A helical minibinder against a Rhizophagus clarus protein

The target was a kinase-like domain-containing protein from the fungus Rhizophagus clarus, possibly a single domain of it.

Target sequence: MGILCGKNSTGYCYRTGLGTKSDLKKAFYWCEKAADDGNIIAMYNLGLCYINGKGVKKDYNKAFELFKQSAEEGCPTNLGEEIAQYNLALMYEKGNGITKDIDKAIFWYNKSANQGYEKAKNNLERLHK

Starting binder, 66 residues: PNLSRDELIAEVERLAAQVREVKRNGGDIAVLRQLARRTHDLAEDNPSDDDEVSLAFDEFHAALAA

In silico complex, binder last:
Amino acid sequence: MGILCGKNSTGYCYRTGLGTKSDLKKAFYWCEKAADDGNIIAMYNLGLCYINGKGVKKDYNKAFELFKQSAEEGCPTNLGEEIAQYNLALMYEKGNGITKDIDKAIFWYNKSANQGYEKAKNNLERLHK
Amino acid sequence: PNLSRDELIAEVERLAAQVREVKRNGGDIAVLRQLARRTHDLAEDNPSDDDEVSLAFDEFHAALAA
């Protein structure tokens, strides 16, 4: 049991040993239910859970499908759409959960950059060099 | 370019509080989008396996999805 009291003078209590796996599974459960209801932010967050293994076993293929689904929603008022497009582009560029495909990476970086996401624009510039 | 562990946690907690305040004040989508971008940038620029860092980001994302 790890003790982190006093390690963080800003008021954090130690996290290890305090319902850690149960809390992560609850967070995953609520995120999954919101995603099933079509919440685009929840789809993006669920993708992050599968990338990082939070409350669920790591699964880059599921993360890819969630980012793809989030990125393909056509509503410009959806929060996080450009971030999901950016993450989808990264997955194509690196081949995480899908065969590497630079042309598709550039396509999704462009869509994200066209919504004003600066990191996507920077990655487009990097790939042109 | 990297924040210390404590600085990262503090900044993410500050951003989560801003999300909650913006939602109380009408949930301006443009402001929430900027907060989401800022928090994603922090995570990408400051990768961490620390459990308290992970919890801070989880709480931000929960606030955003609420």

The site was a largely helical surface. The binder's second helix lay across the target's Tyr44, Leu79, Ile83, Tyr86 and Tyr117 and formed salt bridges with Glu82 and Lys119, while its third helix reached Arg15, Asn45, Lys54 and Leu79. All structures and effects described here were computed, not measured. Each design was built from, and compared with, the best one so far, called the reference.

The first replacement, R37K, was predicted to weaken binding. The binder's Arg37 had rested against the target's Glu82, Ile83 and Tyr117, paired with Glu82 and hydrogen-bonded to the backbone of Gln115 and Gly116. Lysine keeps the charge but lacks the branched guanidinium group, and probably could not serve so many partners. The variant could not be placed reliably, so its contacts were unknown.

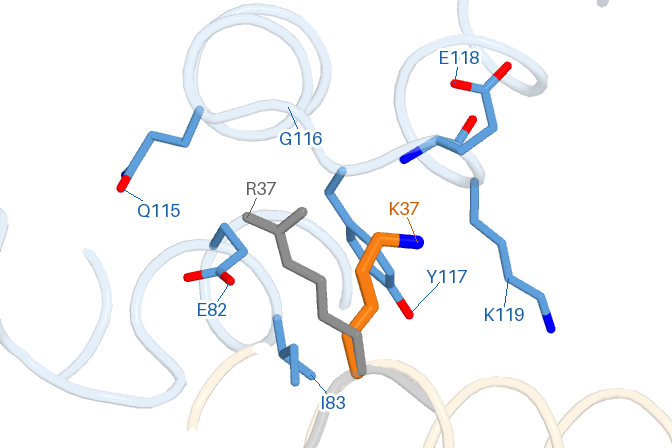
R37K laid onto the reference pose near the target's Glu82, Gln115 and Gly116, with the old side chain gray, the new one orange and target residues blue. These views use one predicted model apiece and draw its polar contacts as dashes; the description keeps to bonds found in a majority of the models.

L32W with H40L had a negative predicted effect. The binder's Leu32 had touched the target's Leu79, and His40 had sat among Tyr44, Ile83 and Tyr86, hydrogen-bonding to Asn87 and Tyr117. Leucine cannot make those bonds and tryptophan needs more room, but with the pose uncertain, neither explanation could be checked.

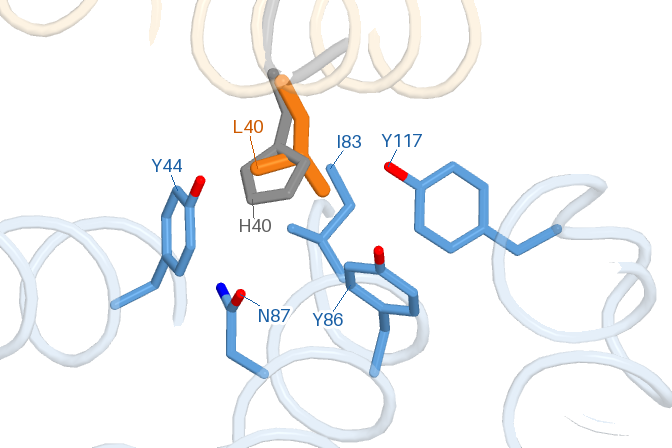
H40L laid onto the reference pose among the target's Tyr44, Ile83, Tyr86, Asn87 and Tyr117.

The pair D41E and E52Q was expected to hurt. The binder's Asp41 had hydrogen-bonded to the target's Tyr117 beside Lys119, whereas Glu52 only grazed Arg15. An extra methylene at position 41 may have misplaced the carboxylate, although no dependable pose emerged.

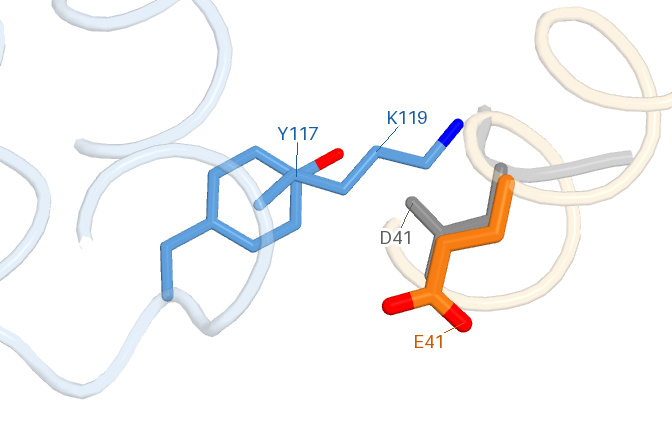
D41E laid onto the reference pose beside the target's Tyr117 and Lys119.

A design with D45Y, E52G and L64A was predicted to bind more weakly. It removed the charge that paired with the target's Lys119, shortened a side chain touching Leu79, and put flexible glycine into a helix. Any of these could have mattered, and the binding mode was unresolved.

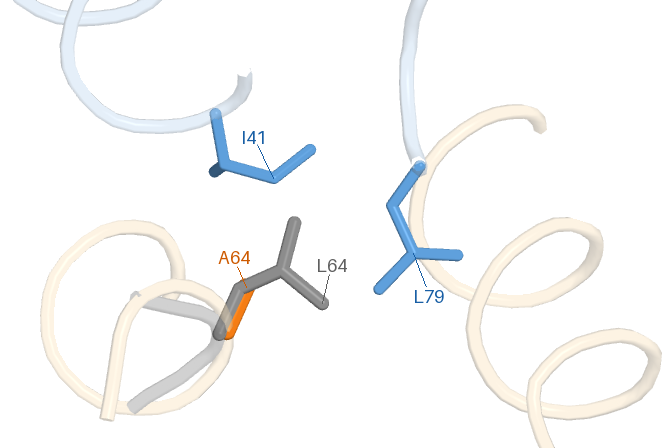
L64A laid onto the reference pose near the target's Ile41 and Leu79.

R33N with D51L was predicted to be harmful. The binder's Arg33 had bonded to the target's backbone at Pro76 and Asn78 and paired with Glu82, and Asp51 had paired with Arg15. Both charges were gone, but an uncertain pose left the cause open.

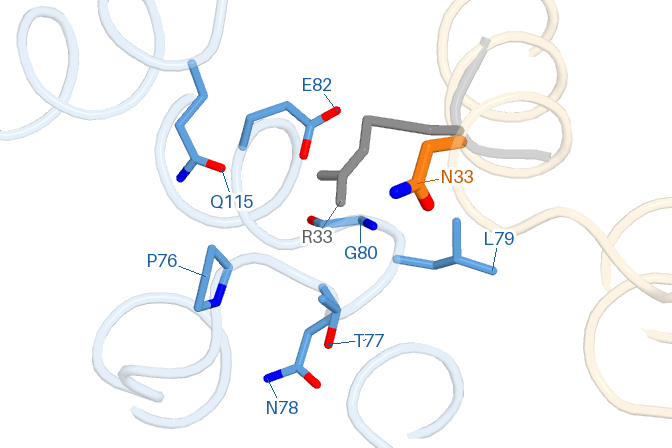
R33N laid onto the reference pose near the target's Pro76, Asn78 and Glu82.

A43M was predicted to strengthen binding greatly, and this design became the reference. Alanine had made no lasting contact, whereas methionine reached the target's Leu48. The binder also shifted, bringing its His40 against Leu48 and its Asp51 against Thr20 and Leu24. The long, flexible side chain apparently found unused hydrophobic surface and helped seat the binder differently.

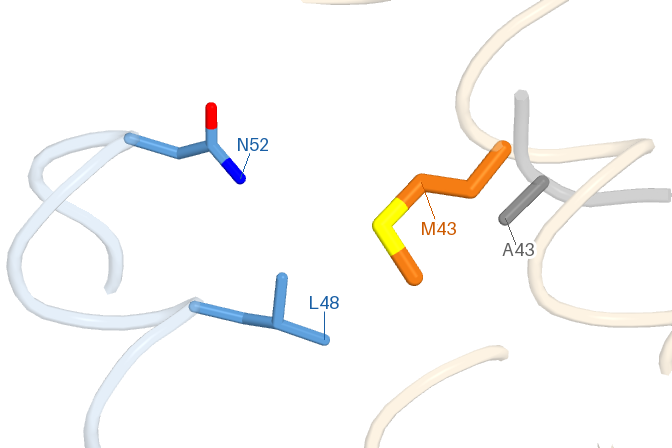
A43M beside the target's Leu48 and Asn52.

A36M and D58M together were expected to help, and both were carried forward. The binder's Ala36 had only brushed the target's Tyr44 and Ile83, but methionine nestled against both and against Leu79 and Gly80. Position 58 exchanged contact with the target's Tyr14 and Ala27 for Ala27 and Cys49, plausibly a better setting for methionine than for a carboxylate. The binder's His40 left Leu48 and gained a hydrogen bond to Tyr44, while its Arg33 lost the Glu82 salt bridge. The two replacements' contributions could not be separated.

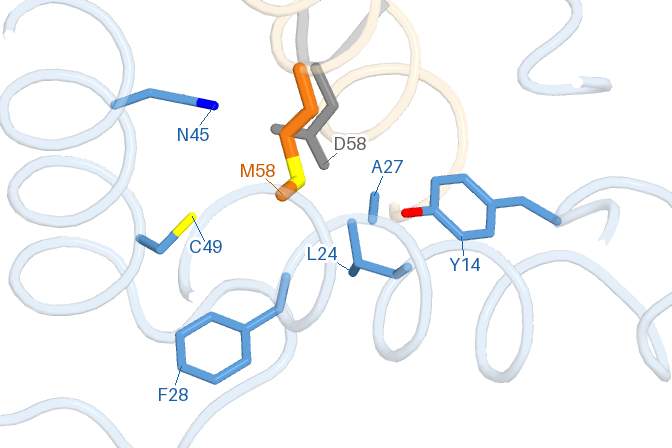
D58M among the target's Tyr14, Leu24, Ala27 and Cys49.

For R37E with D51K, the predicted effect was strongly negative. The binder's Glu37 still lay against the target's Ile83 and Tyr117, but it lost the backbone hydrogen bonds and placed a negative charge beside Glu82, turning attraction into likely repulsion. Lys51 kept contact with the target's Leu24 but not Thr20. The charge clash was the more obvious suspect, though it was not isolated.

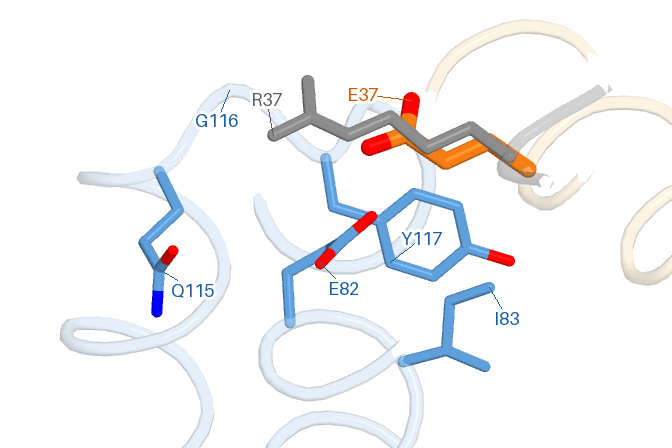
R37E near the target's Glu82, Ile83 and Tyr117.

Combining D41Q, S48D and E52D was predicted to weaken binding. Gln41 lost the hydrogen bond to the target's Tyr117, the shorter Asp52 lost the salt bridge that Glu52 now made with Arg15, and Asp48 had no regular partner. The binder's Asp45 also parted from Lys119. These polar losses probably outweighed gains elsewhere, including a restored link between the binder's Arg33 and the target's Glu82.

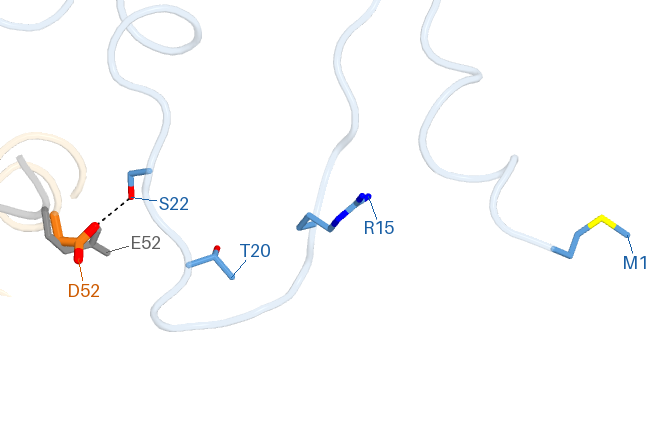
E52D near the target's Arg15 and Thr20.

D41R with S54M was expected to hurt. Arg41 gave up the target's Tyr117 and Lys119 and scarcely reached Glu118, and a positive charge may be ill suited so near a lysine. Met54 added contact with the target's Leu48 but forfeited serine's hydrogen bond to Lys54. Meanwhile the binder's Met43 lost Leu48, suggesting that the two methionines competed for it.

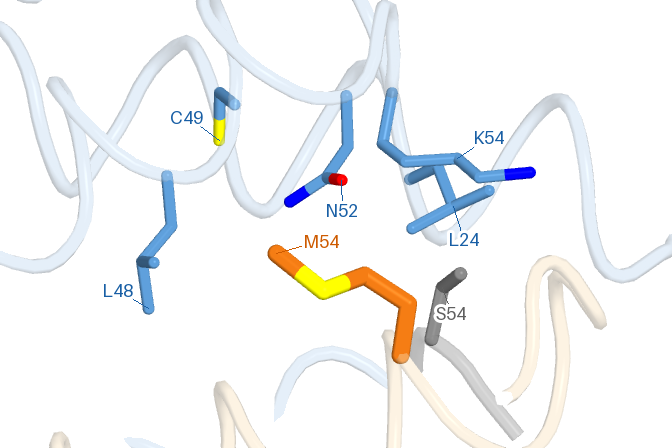
S54M among the target's Leu24, Leu48 and Lys54.

The design carrying I9L, G27S and A63I was predicted to bind more tightly and became the reference. None of these positions touched the target consistently, before or after. Elsewhere the binder's Asp49 and Asp51 engaged the target's Lys54 and its Arg33 met Leu79, while its Glu52 lost the Arg15 salt bridge and its Ser54 lost a hydrogen bond. An indirect effect on the binder's shape was possible, but the contacts gave no clear explanation.

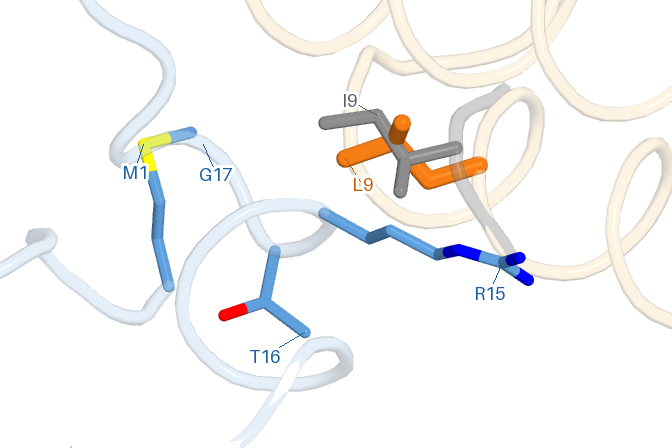
I9L with the target's Met1, Arg15, Thr16 and Gly17.

D50S was predicted to be harmless but brought no gain, so the reference stayed. Neither side chain at this loop position engaged the target.

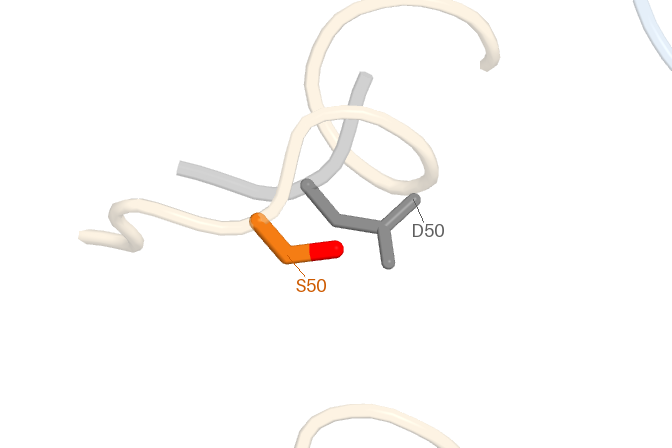
D50S, with no target residue close enough to be drawn.

E52V alone was predicted to weaken binding sharply. Glutamate had only skimmed the target's Arg15, and valine likewise skimmed Gly17 and Gly19, so local contacts explained little. Farther away, the binder's Asp51 lost its salt bridge to Lys54, and its Leu64 left Ile41 and Leu79. Valine is a poor helix former and may have disturbed the third helix.

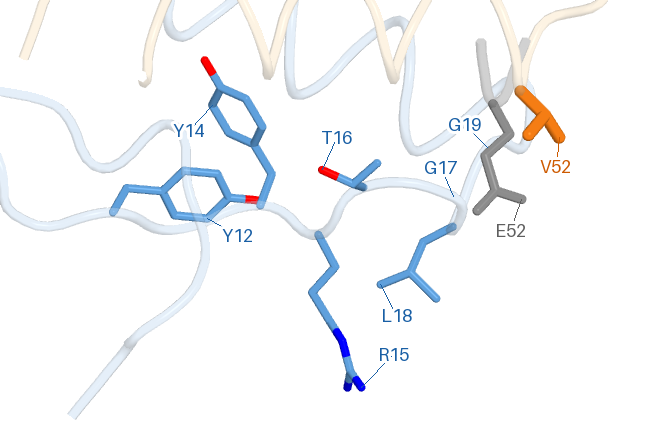
E52V near the target's Arg15, Gly17 and Gly19.

L9D, L64I and A65L together were expected to hurt badly. The binder's Leu64 had covered the target's Ile41 and Leu79, but isoleucine, which branches closer to the backbone, kept only a faint contact with Leu79. Leu65 touched Ile41 just as alanine had. Asp9 made no target contact, although a charge replacing leucine could have unsettled the binder's fold. The binder's His40 also lost its hydrogen bond to Tyr44.

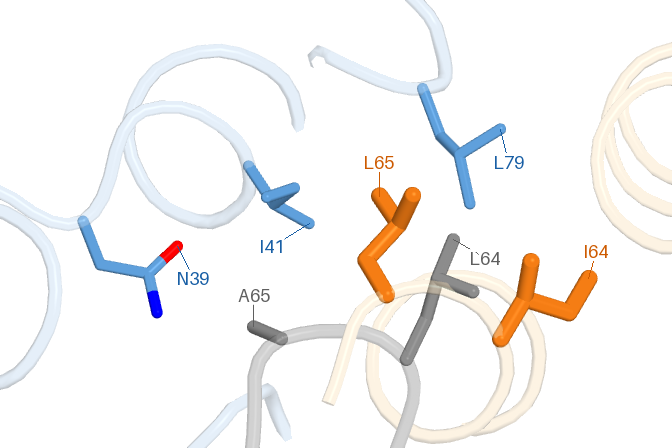
A65L and L64I beside the target's Asn39, Ile41 and Leu79.

The predicted effect of E13R was neutral, and it was not kept. A salt bridge with the target's Arg15 became a meeting of like charges, and the binder's Asp49 and Asp51 lost their bonds to Lys54 while its Ser54 gained one. The Arg15 pair apparently contributed little, perhaps because water screened it.

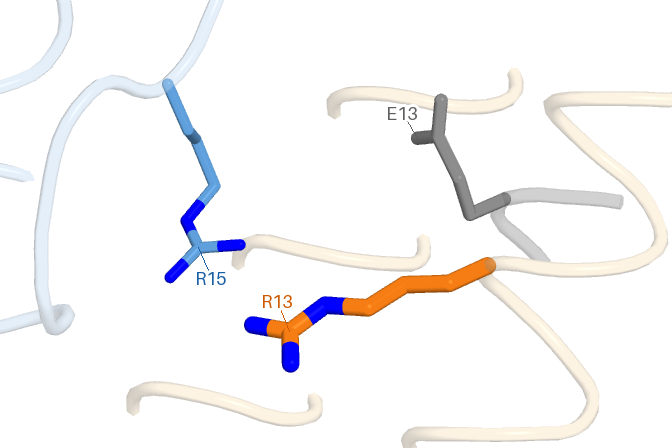
E13R beside the target's Arg15.

A design with L9R, M36F and D41H was predicted to bind more weakly. Phe36 kept all of methionine's partners and added the target's Ile41, while Arg9 stayed clear of the target. His41 lay against Tyr117 and Lys119 without aspartate's hydrogen bond or negative charge. That loss fitted the earlier results at position 41, although the rigid ring at 36 or the charge at 9 could also have been responsible.

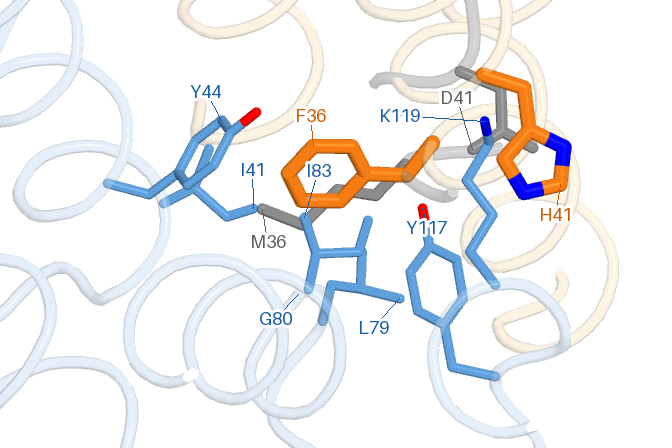
M36F and D41H with the target's Ile41, Tyr44, Ile83, Tyr117 and Lys119.

R37K, now paired with I63K, was predicted to be harmful. Lys37 retained the salt bridge to the target's Glu82 and the contacts with Ile83 and Tyr117, but not the hydrogen bonds to the backbone of Gln115 and Gly116. Lys63 hardly touched the target's Leu4. Together with the earlier single replacement, this suggested that arginine's backbone bonds mattered beyond its charge.

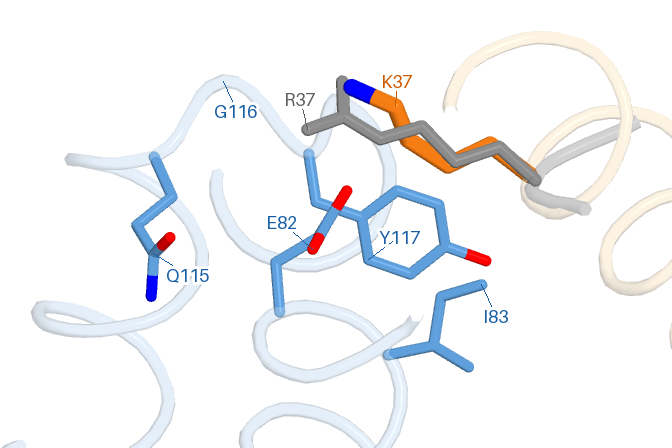
R37K near the target's Glu82, Gln115, Gly116 and Tyr117.

D51I with L55F left predicted binding essentially unchanged. Ile51 traded salt bridges with the target's Lys21 and Lys54 for contact with Gly19, Thr20 and Lys21, keeping Leu24. Phe55 extended leucine's contacts with the target's Asp23 and Leu24 to Ile3, Cys13, Leu18 and Ala27. The wider packing may simply have offset the lost polar bonds, and the reference stood.

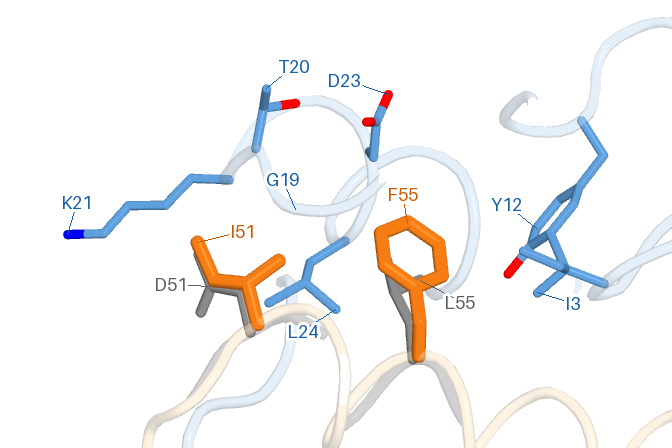
L55F and D51I near the target's Ile3, Thr20, Lys21, Asp23 and Leu24.

The best design therefore carried I9L, G27S, A36M, A43M, D58M and A63I. It had a confidently modelled interface and was predicted to bind much more tightly than the start.

Final sequence: PNLSRDELLAEVERLAAQVREVKRNGSDIAVLRQLMRRTHDLMEDNPSDDDEVSLAFMEFHAILAA

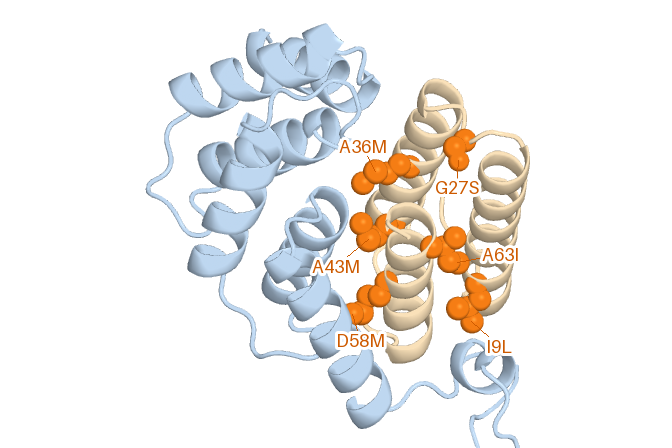
The final complex, with the target pale blue, the binder pale orange and the side chains that differ from the start as orange spheres.

For this target, the predictions favor flexible hydrophobic side chains surrounded by well-placed polar ones. Methionine at binder position 43, against the target's Leu48, had the clearest support. Methionines at 36, against Tyr44, Leu79 and Ile83, and at 58, against Ala27 and Cys49, were favored as a pair. The binder's Arg37 was preferred for reaching both Glu82 and the nearby target backbone. With less certainty, because they changed only in combination, the predictions also favor Asp41 by the target's Tyr117, His40 by Tyr44, Asp45 by Lys119, and Leu64 by Ile41 and Leu79. The binder's Glu44, bonded to Tyr86 and Lys119, was never varied.

The predictions argue against lysine or an acid at binder position 37, against valine in place of Glu52, and against exchanging Asp41 for a larger residue. Positions 13 and 50 were tolerant, as were 51 and 55 when changed together, and added contacts did not by themselves mean tighter predicted binding.